The target was human leukocyte immunoglobulin-like receptor subfamily B member 1 (Ig-like C2-type domain).

Target sequence: LVVTGAYIKPTLSAQPSPVVNSGGNVILQCDSQVAFDGFSLCKEGEDEHPQCLNSQPHARGSSRAIFSVGPVSPSRRWWYRCYAYDSNSPYEWSLPSDLLELLVLG

Starting minibinder sequence: MSSRRRRRPRAALFRRRLGPDRYVGQVRLYVGGRLVEVNDDEVEAASLIELLRRAEAVADELAERWARR

Backbone model:
């Protein structure tokens, strides 16, 4: 049982939790096991064109980007994926992280 | 085995927009910096989000192929 069928892609997580009070802010963290120096956080769900924010790479050796999102509201869908890329190859992105859905209370 | 984990590929999509409703892309797998698999048939979609979703399926197929080598 050695076939993984897996490939490396970034991991998107919410800090401290994907459960967020209405009007609140949350930190989304995009991590990669492979070194990258560019990351994009893209909000999906309501448009054919995702709204994306680009990060600045962190200090030397970092494989992580941090994004602040909010204030959130329960009347919208808060669906995110992140992507990683090298700044020297901006047209070649990693495949997306798994979808992160924020659950808005209130 | 940890040696199999060290050989997991990274998947990437090299994407192009050919028109307002036409996106195409090539899925590439790398081990380290070396290209090891490429999808010969370009992925096509009407939106970037759909292109990325279709590219995920192709990447799964390529990764399974690579894992069997």
């Amino acid at each position: 049982l050695v076939v993984t069928g897996a490939y490396i892609k970034p991991t998107l997580s919410a800090q401290p939790s994907p459960v967020v009070n209405s009007g609140g802010n949350v930190i989304l963290q995009c991590d990669s096991q492979v070194a990258f120096d560019g990351f994009s956080l893209c909000k999906e769900g309501e448009d054919e064109h995702p709204q994306c924010l680009n990060s600045q790479p962190h200090a030397r050796g970092s494989s992580r980007a941090i994004f602040s999102v909010g204030p959130v509201s329960p009347s919208r869908r808060w669906w995110y994926r992140c992507y990683a890329y090298d700044s020297n190859s901006p047209y070649e992105w990693s495949l997306p992280s798994d979808l992160l859905e924020l659950l808005v209370l209130g | 085995m940890s040696s199999r984990r060290r050989r997991r590929p990274r998947a990437a999509l090299f994407r192009r927009r050919l028109g307002p409703d036409r996106y195409v892309g090539q899925v590439r797998l790398y081990v380290g910096g070396r290209l090891v698999e490429v999808n010969d048939d370009e992925v096509e979609a009407a939106s970037l989000i759909e292109l990325l979703r279709r590219a995920e399926a192709v990447a799964d197929e390529l990764a399974e192929r690579w894992a069997r080598r």

All structures and outcomes were computed rather than measured, with each design judged at its predicted interface.

## Step 1: L13V

Binder L13, on the first strand, formed a backbone hydrogen bond with target W93. With valine there, the design scored far above the start and became the parent. V13 kept the bond and packed against target L95, while binder L48 gained contact with target W93. The β-branched side chain probably suited both the strand and its hydrophobic surroundings.

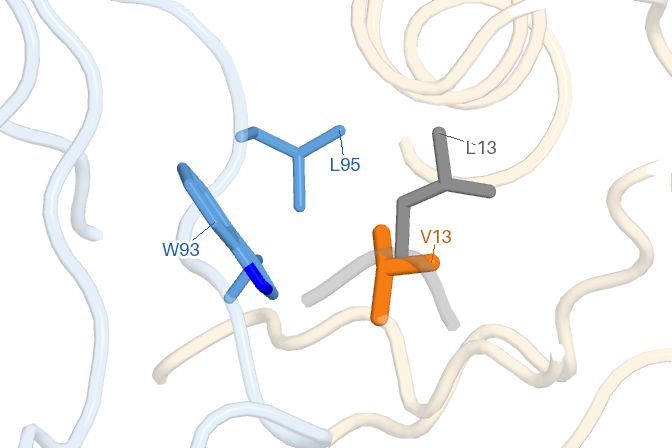
L13V with target W93 and L95, showing the old side chain in gray, the new in orange and target residues in blue. Dashes in these pictures mark polar contacts in a single prediction; the description keeps to bonds found in a majority of the models.

## Step 2: V13P/L18G/I49A

These substitutions replaced V13, its strand neighbor L18, which had no steady target contact, and helix residue I49, which lay against target C42, C52 and Y83. The variant came out far behind in the prediction and could not be placed reliably. Proline lacks an amide hydrogen and may have disrupted strand pairing, although its effect was not isolated.

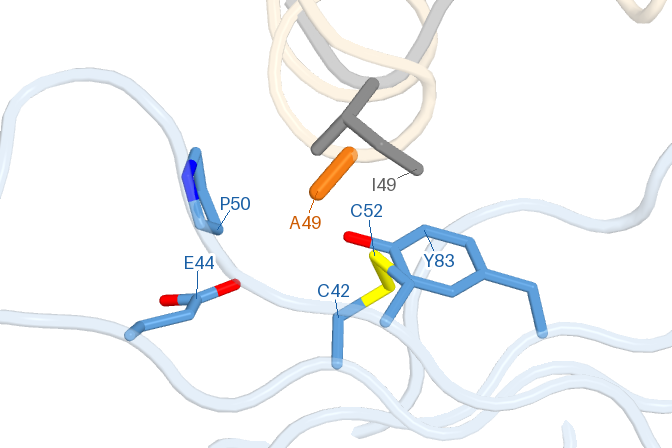
I49A with target C42, E44, P50, C52 and Y83.

## Step 3: E56R

On the binder helix, E56 rested against target P96. Arginine here was expected to hurt greatly, and no dependable binding mode emerged. Since E56 had paired with target R81 in the starting design, repulsion between positive charges was a plausible cause.

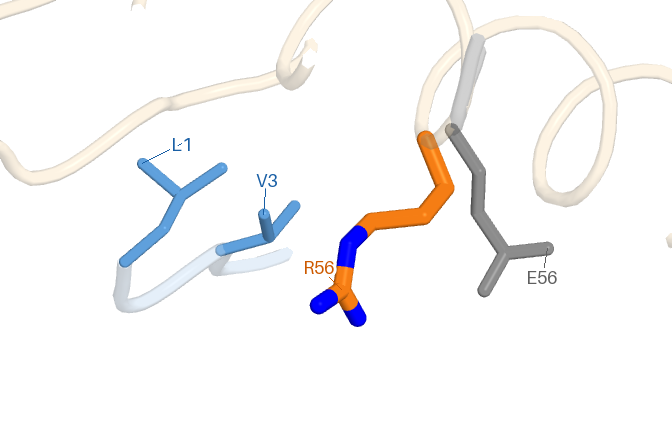
E56R with target L1 and V3, the old binder superimposed on the new pose.

## Step 4: R7L/Y23W/V38A

Binder R7 in a loop, Y23 on the second strand and V38 on the third all lacked steady target contacts. The triple substitution scored far below the parent. The new residues also stayed off the target, but binder R10 lost its salt bridge to target E92, and binder I49 left the target cysteines. The effect may have been indirect, as the substituted sites offered no explanation.

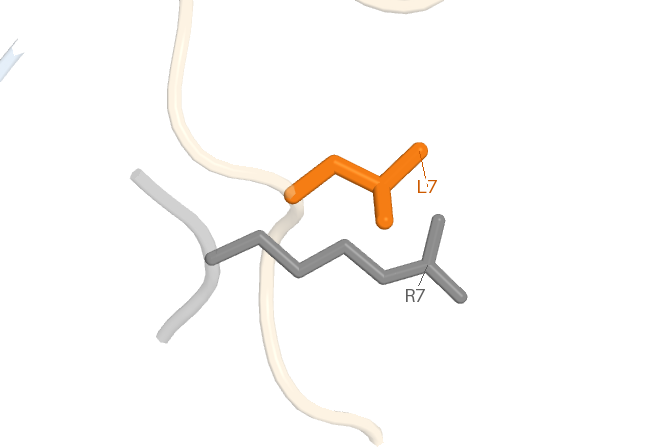
R7L, with no target residue near enough to draw.

## Step 5: V13L/L48E/R53E

This step restored leucine at position 13 and put two glutamates on the helix, where L48 had touched target W93, and R53 had formed a salt bridge with target E44 while lying against R81 and P96. The prediction put the variant far behind, without a convincing complex. Reversing the first step, charging a hydrophobic contact and removing a salt bridge could each have contributed.

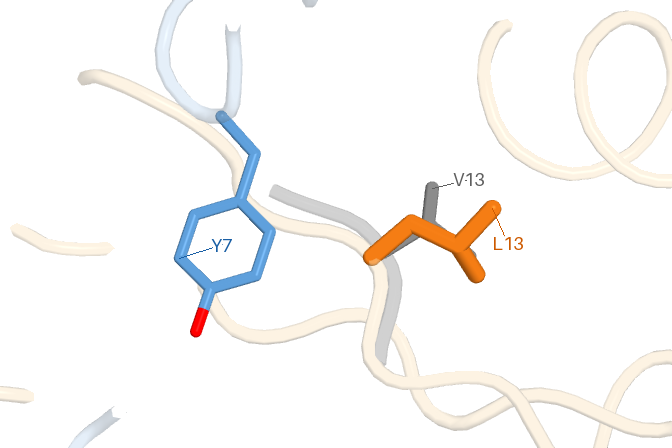
V13L with target Y7, the old binder superimposed on the new pose.

## Step 6: R8S/F14H/A59W

Loop residue R8 hydrogen-bonded to the target backbone at T4, G5 and Y7, strand residue F14 touched target E92, and helix residue A59 met target Y7 and L95. Together the substitutions were expected to hurt substantially. S8 only grazed target A6, H14 moved to target Y91, and W59 kept alanine's partners. Binder P9 also lost its backbone bond to target I8, suggesting a loosened loop.

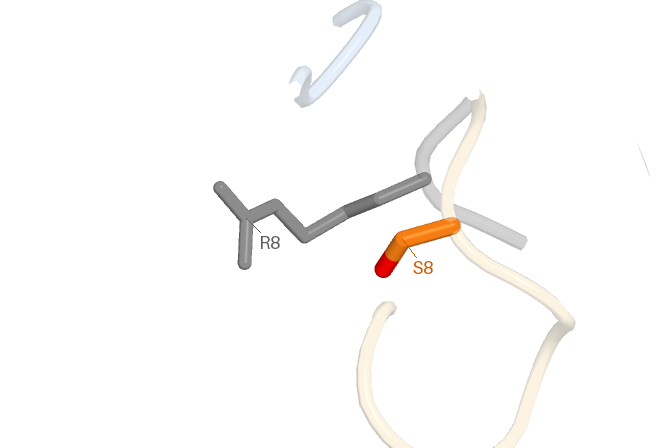
R8S, the old binder superimposed on the new pose, with no target residue near enough to draw.

## Step 7: R15A/L52V/D60E

Strand residue R15 bonded to the target backbone at P90 and Y91. On the helix, L52 packed against target Y83 and W93, and D60 brushed target Y7. The variant scored far below the parent, and its placement was uncertain. Valine may have been too short for the aromatic patch, but the three effects could not be separated.

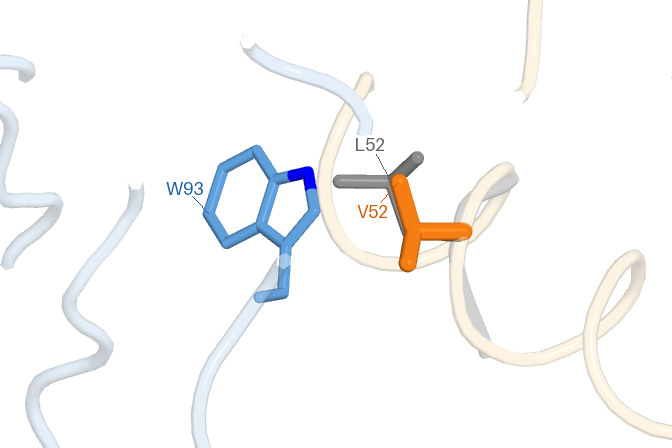
L52V with target W93, the old binder superimposed on the new pose.

## Step 8: R8Q/E56T/A63F

Binder R8 held the target's N-terminal backbone, while helix residues E56 and A63 touched target P96 and A6, respectively. This combination came out far behind in the prediction. No reliable complex remained to show whether lost hydrogen bonds, threonine in a helix or phenylalanine's bulk was responsible.

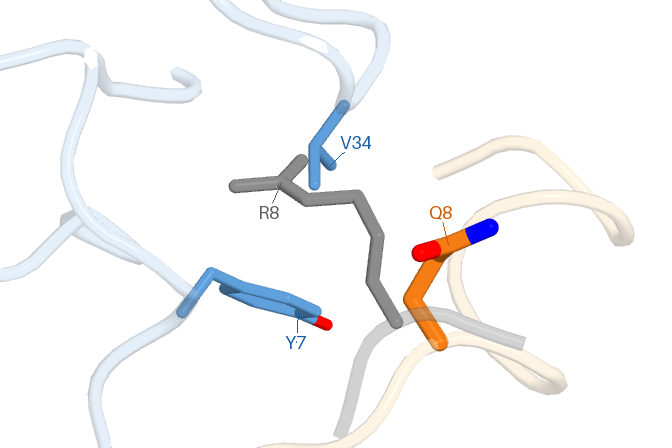
R8Q with target Y7 and V34, the old binder superimposed on the new pose.

## Step 9: V13P/I49A/E56Q

In the parent, V13 met target W93 and L95, I49 met target Y83 and the cysteines, and E56 met target P96. The variant scored far below it and had no well-defined docking. Sharing V13P/I49A with step 2, it again suggested disrupted strand pairing, lost helix packing or both.

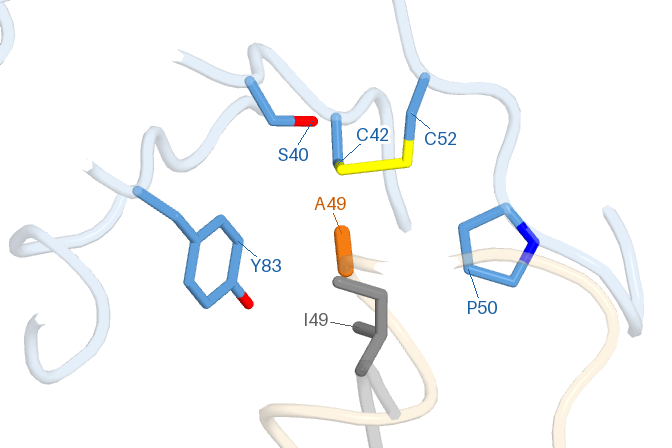
I49A with target S40, C42, P50, C52 and Y83.

## Step 10: A11T

On the first strand, A11 sat against target Y7 and L95. Threonine was expected to hurt considerably. It kept both partners, so the contacts did not explain the result, although a larger, polar group may have fitted poorly there.

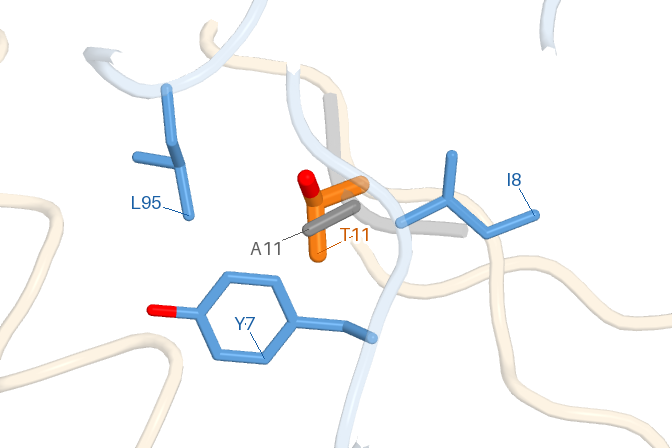
A11T with target Y7, I8 and L95.

## Step 11: Q26E

Binder Q26, on the second strand, had no lasting target contact. The glutamate variant scored about level with the parent and was not carried forward. E26 likewise stayed clear of the target, which probably made its charge unimportant.

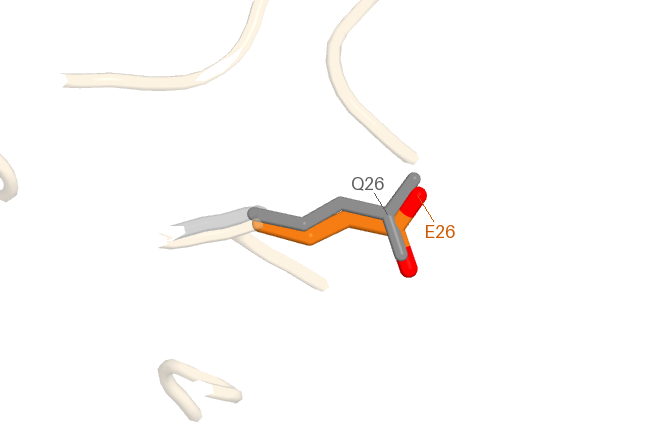
Q26E, with no target residue near enough to draw.

## Step 12: R15A/D60E/A67R

Binder R15 engaged target P90 and Y91, D60 scarcely reached target Y7, and A67, near the helix end, had no steady partner. The variant came out slightly ahead in the prediction and became the parent. A15 kept the backbone bond to target Y91, E60 packed against target Y7, and R67 remained free. Binder A11 also gained a backbone bond to target I8. Glutamate's longer reach may have helped, though no substitution was isolated. The result also pointed toward L52V as the liability in step 7.

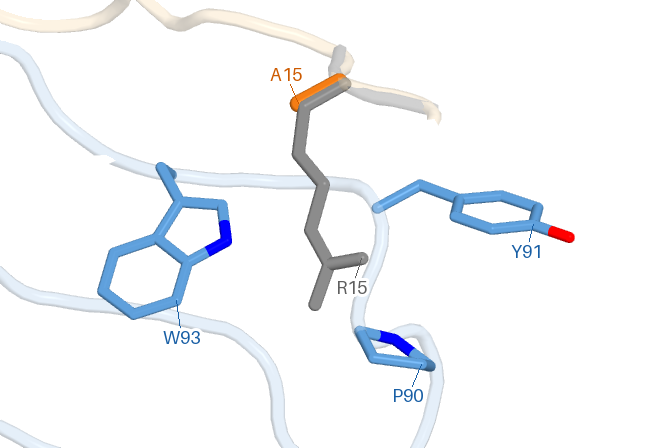
R15A with target P90, Y91 and W93.

## Step 13: V13P/S47T/L52V

Binder V13 paired with target W93, loop residue S47 had no steady contact, and L52 now touched target Y83, W93 and P96. Replacing all three was expected to hurt severely and left the binding mode unresolved. Every design containing V13P or L52V had fared similarly, making both suspect, though neither was tested alone.

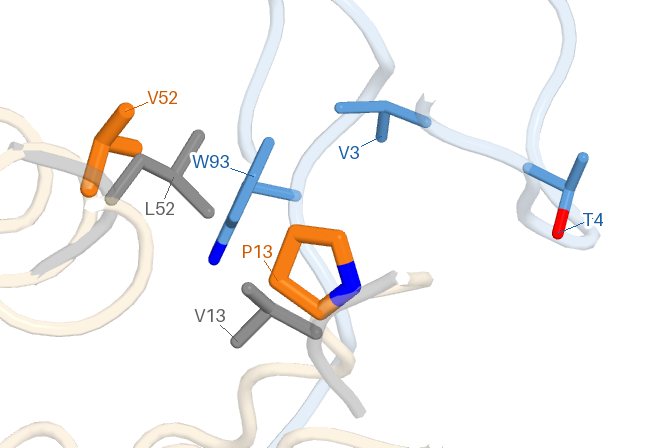
V13P and L52V with target V3, T4 and W93, the old binder superimposed on the new pose.

## Step 14: F14R

The ring of binder F14 lay against target E92. Arginine scored slightly above it and was carried forward. R14 formed a salt bridge with target E92 and touched target P90, plausibly a better match for an acidic neighbor. Binder R28 and Y30 also re-engaged that glutamate, while binder R10 lost its bridge, perhaps limiting the gain.

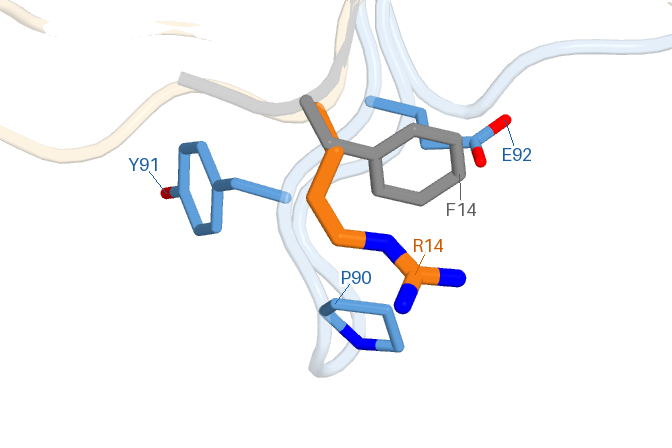
F14R with target P90, Y91 and E92.

## Step 15: I49M

Helix residue I49 rested on target Y83. With methionine, the design fell behind in the prediction. M49 retained the contact, but binder A15 lost its backbone bond to target Y91, suggesting that the longer, flexible side chain had shifted how the binder sat.

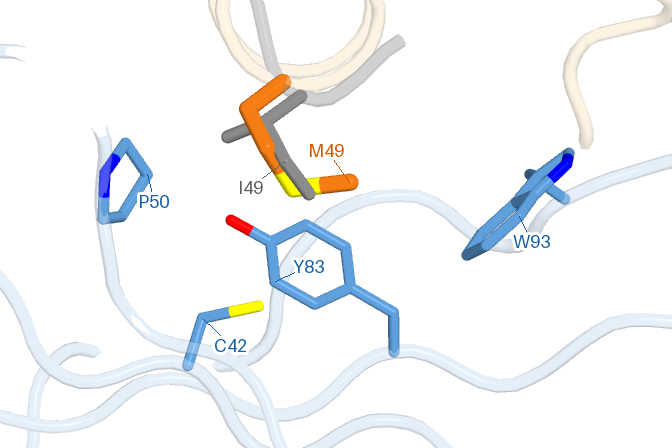
I49M with target C42, P50, Y83 and W93.

## Step 16: L48M/L52T/A63E

Along the helix, L48 touched target W93, L52 met target Y83, W93 and P96, and A63 met target A6. The variant scored far below the parent. All three positions kept their partners, but binder V13 lost target L95, and binder A11 lost its bond to target I8. Polar groups at hydrophobic contacts may have unsettled the adjacent strand.

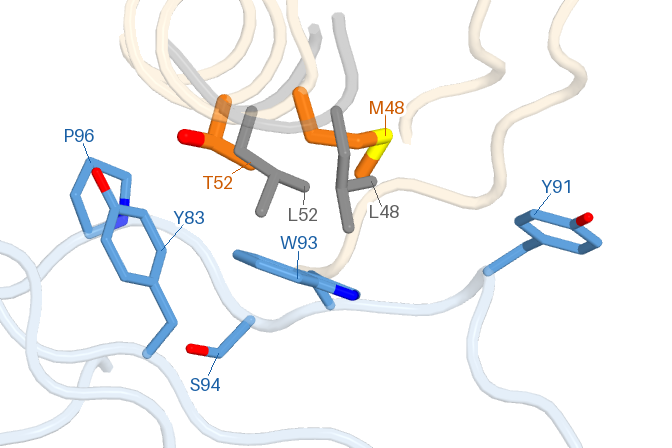
L52T and L48M with target Y83, Y91, W93, S94 and P96.

## Step 17: A55V

Helix residue A55 made only glancing contact with target L95. Valine was expected to hurt. It packed no more closely, and binder R14 and R28 lost their salt bridges to target E92, possibly because the added bulk displaced the binder's sheet.

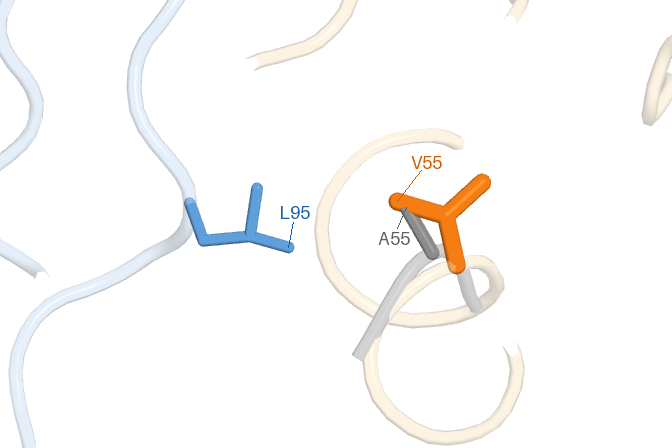
A55V with target L95.

## Step 18: P9S

Loop residue P9 shared a backbone hydrogen bond with target I8. Serine came out far behind in the prediction. The bond survived, but binder R10 lost target I8 and V34, and binder A11 lost target Y7. Proline's rigidity had probably held this segment in position.

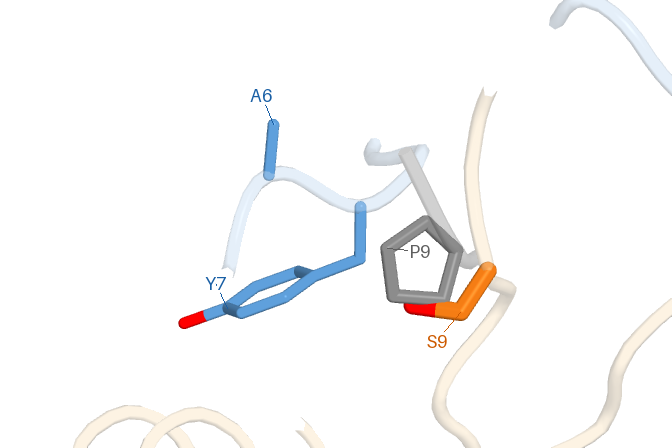
P9S with target A6 and Y7.

## The resulting design

The best design carried L13V/F14R/R15A/D60E/A67R and scored far above the start, with a confidently predicted interface.

Final sequence: MSSRRRRRPRAAVRARRLGPDRYVGQVRLYVGGRLVEVNDDEVEAASLIELLRRAEAVAEELAERWRRR

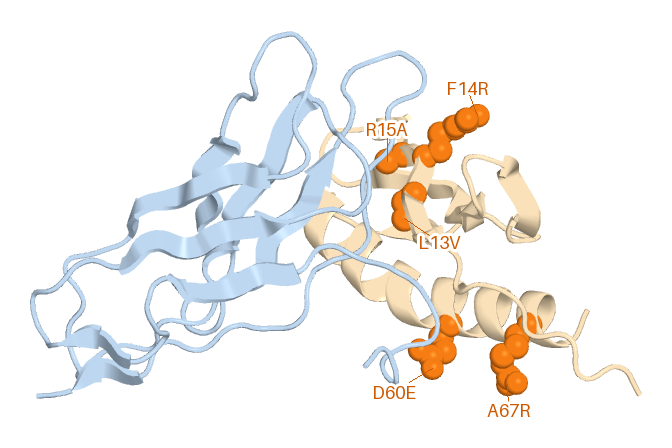
The final complex, with the target pale blue, the binder pale orange and side chains differing from the start as orange spheres.

The predictions favored a binder whose loop and first strand paired, backbone to backbone, with target I8, Y91 and W93. On the binder, this meant rigid proline at 9, small alanine at 11 and valine at 13, the source of the only large gain. Arginine at 8 supplied further hydrogen bonds, and binder R14, R28 and Y30 complemented acidic target E92, whereas position 15 appeared to need little beyond its backbone.

On the helix, the predictions favored hydrophobic L48, I49 and L52 over the target's Y83, W93 and P96 patch, with glutamate at 56 and alanine at 55. The alanines at 59 and 63, like both leucines, were varied only in combinations. Serine at 9, threonine at 11, methionine at 49, valine at 55 and arginine at 56 were each disfavored, as, less certainly, were proline at 13 and shorter or polar side chains in the helix's hydrophobic patch.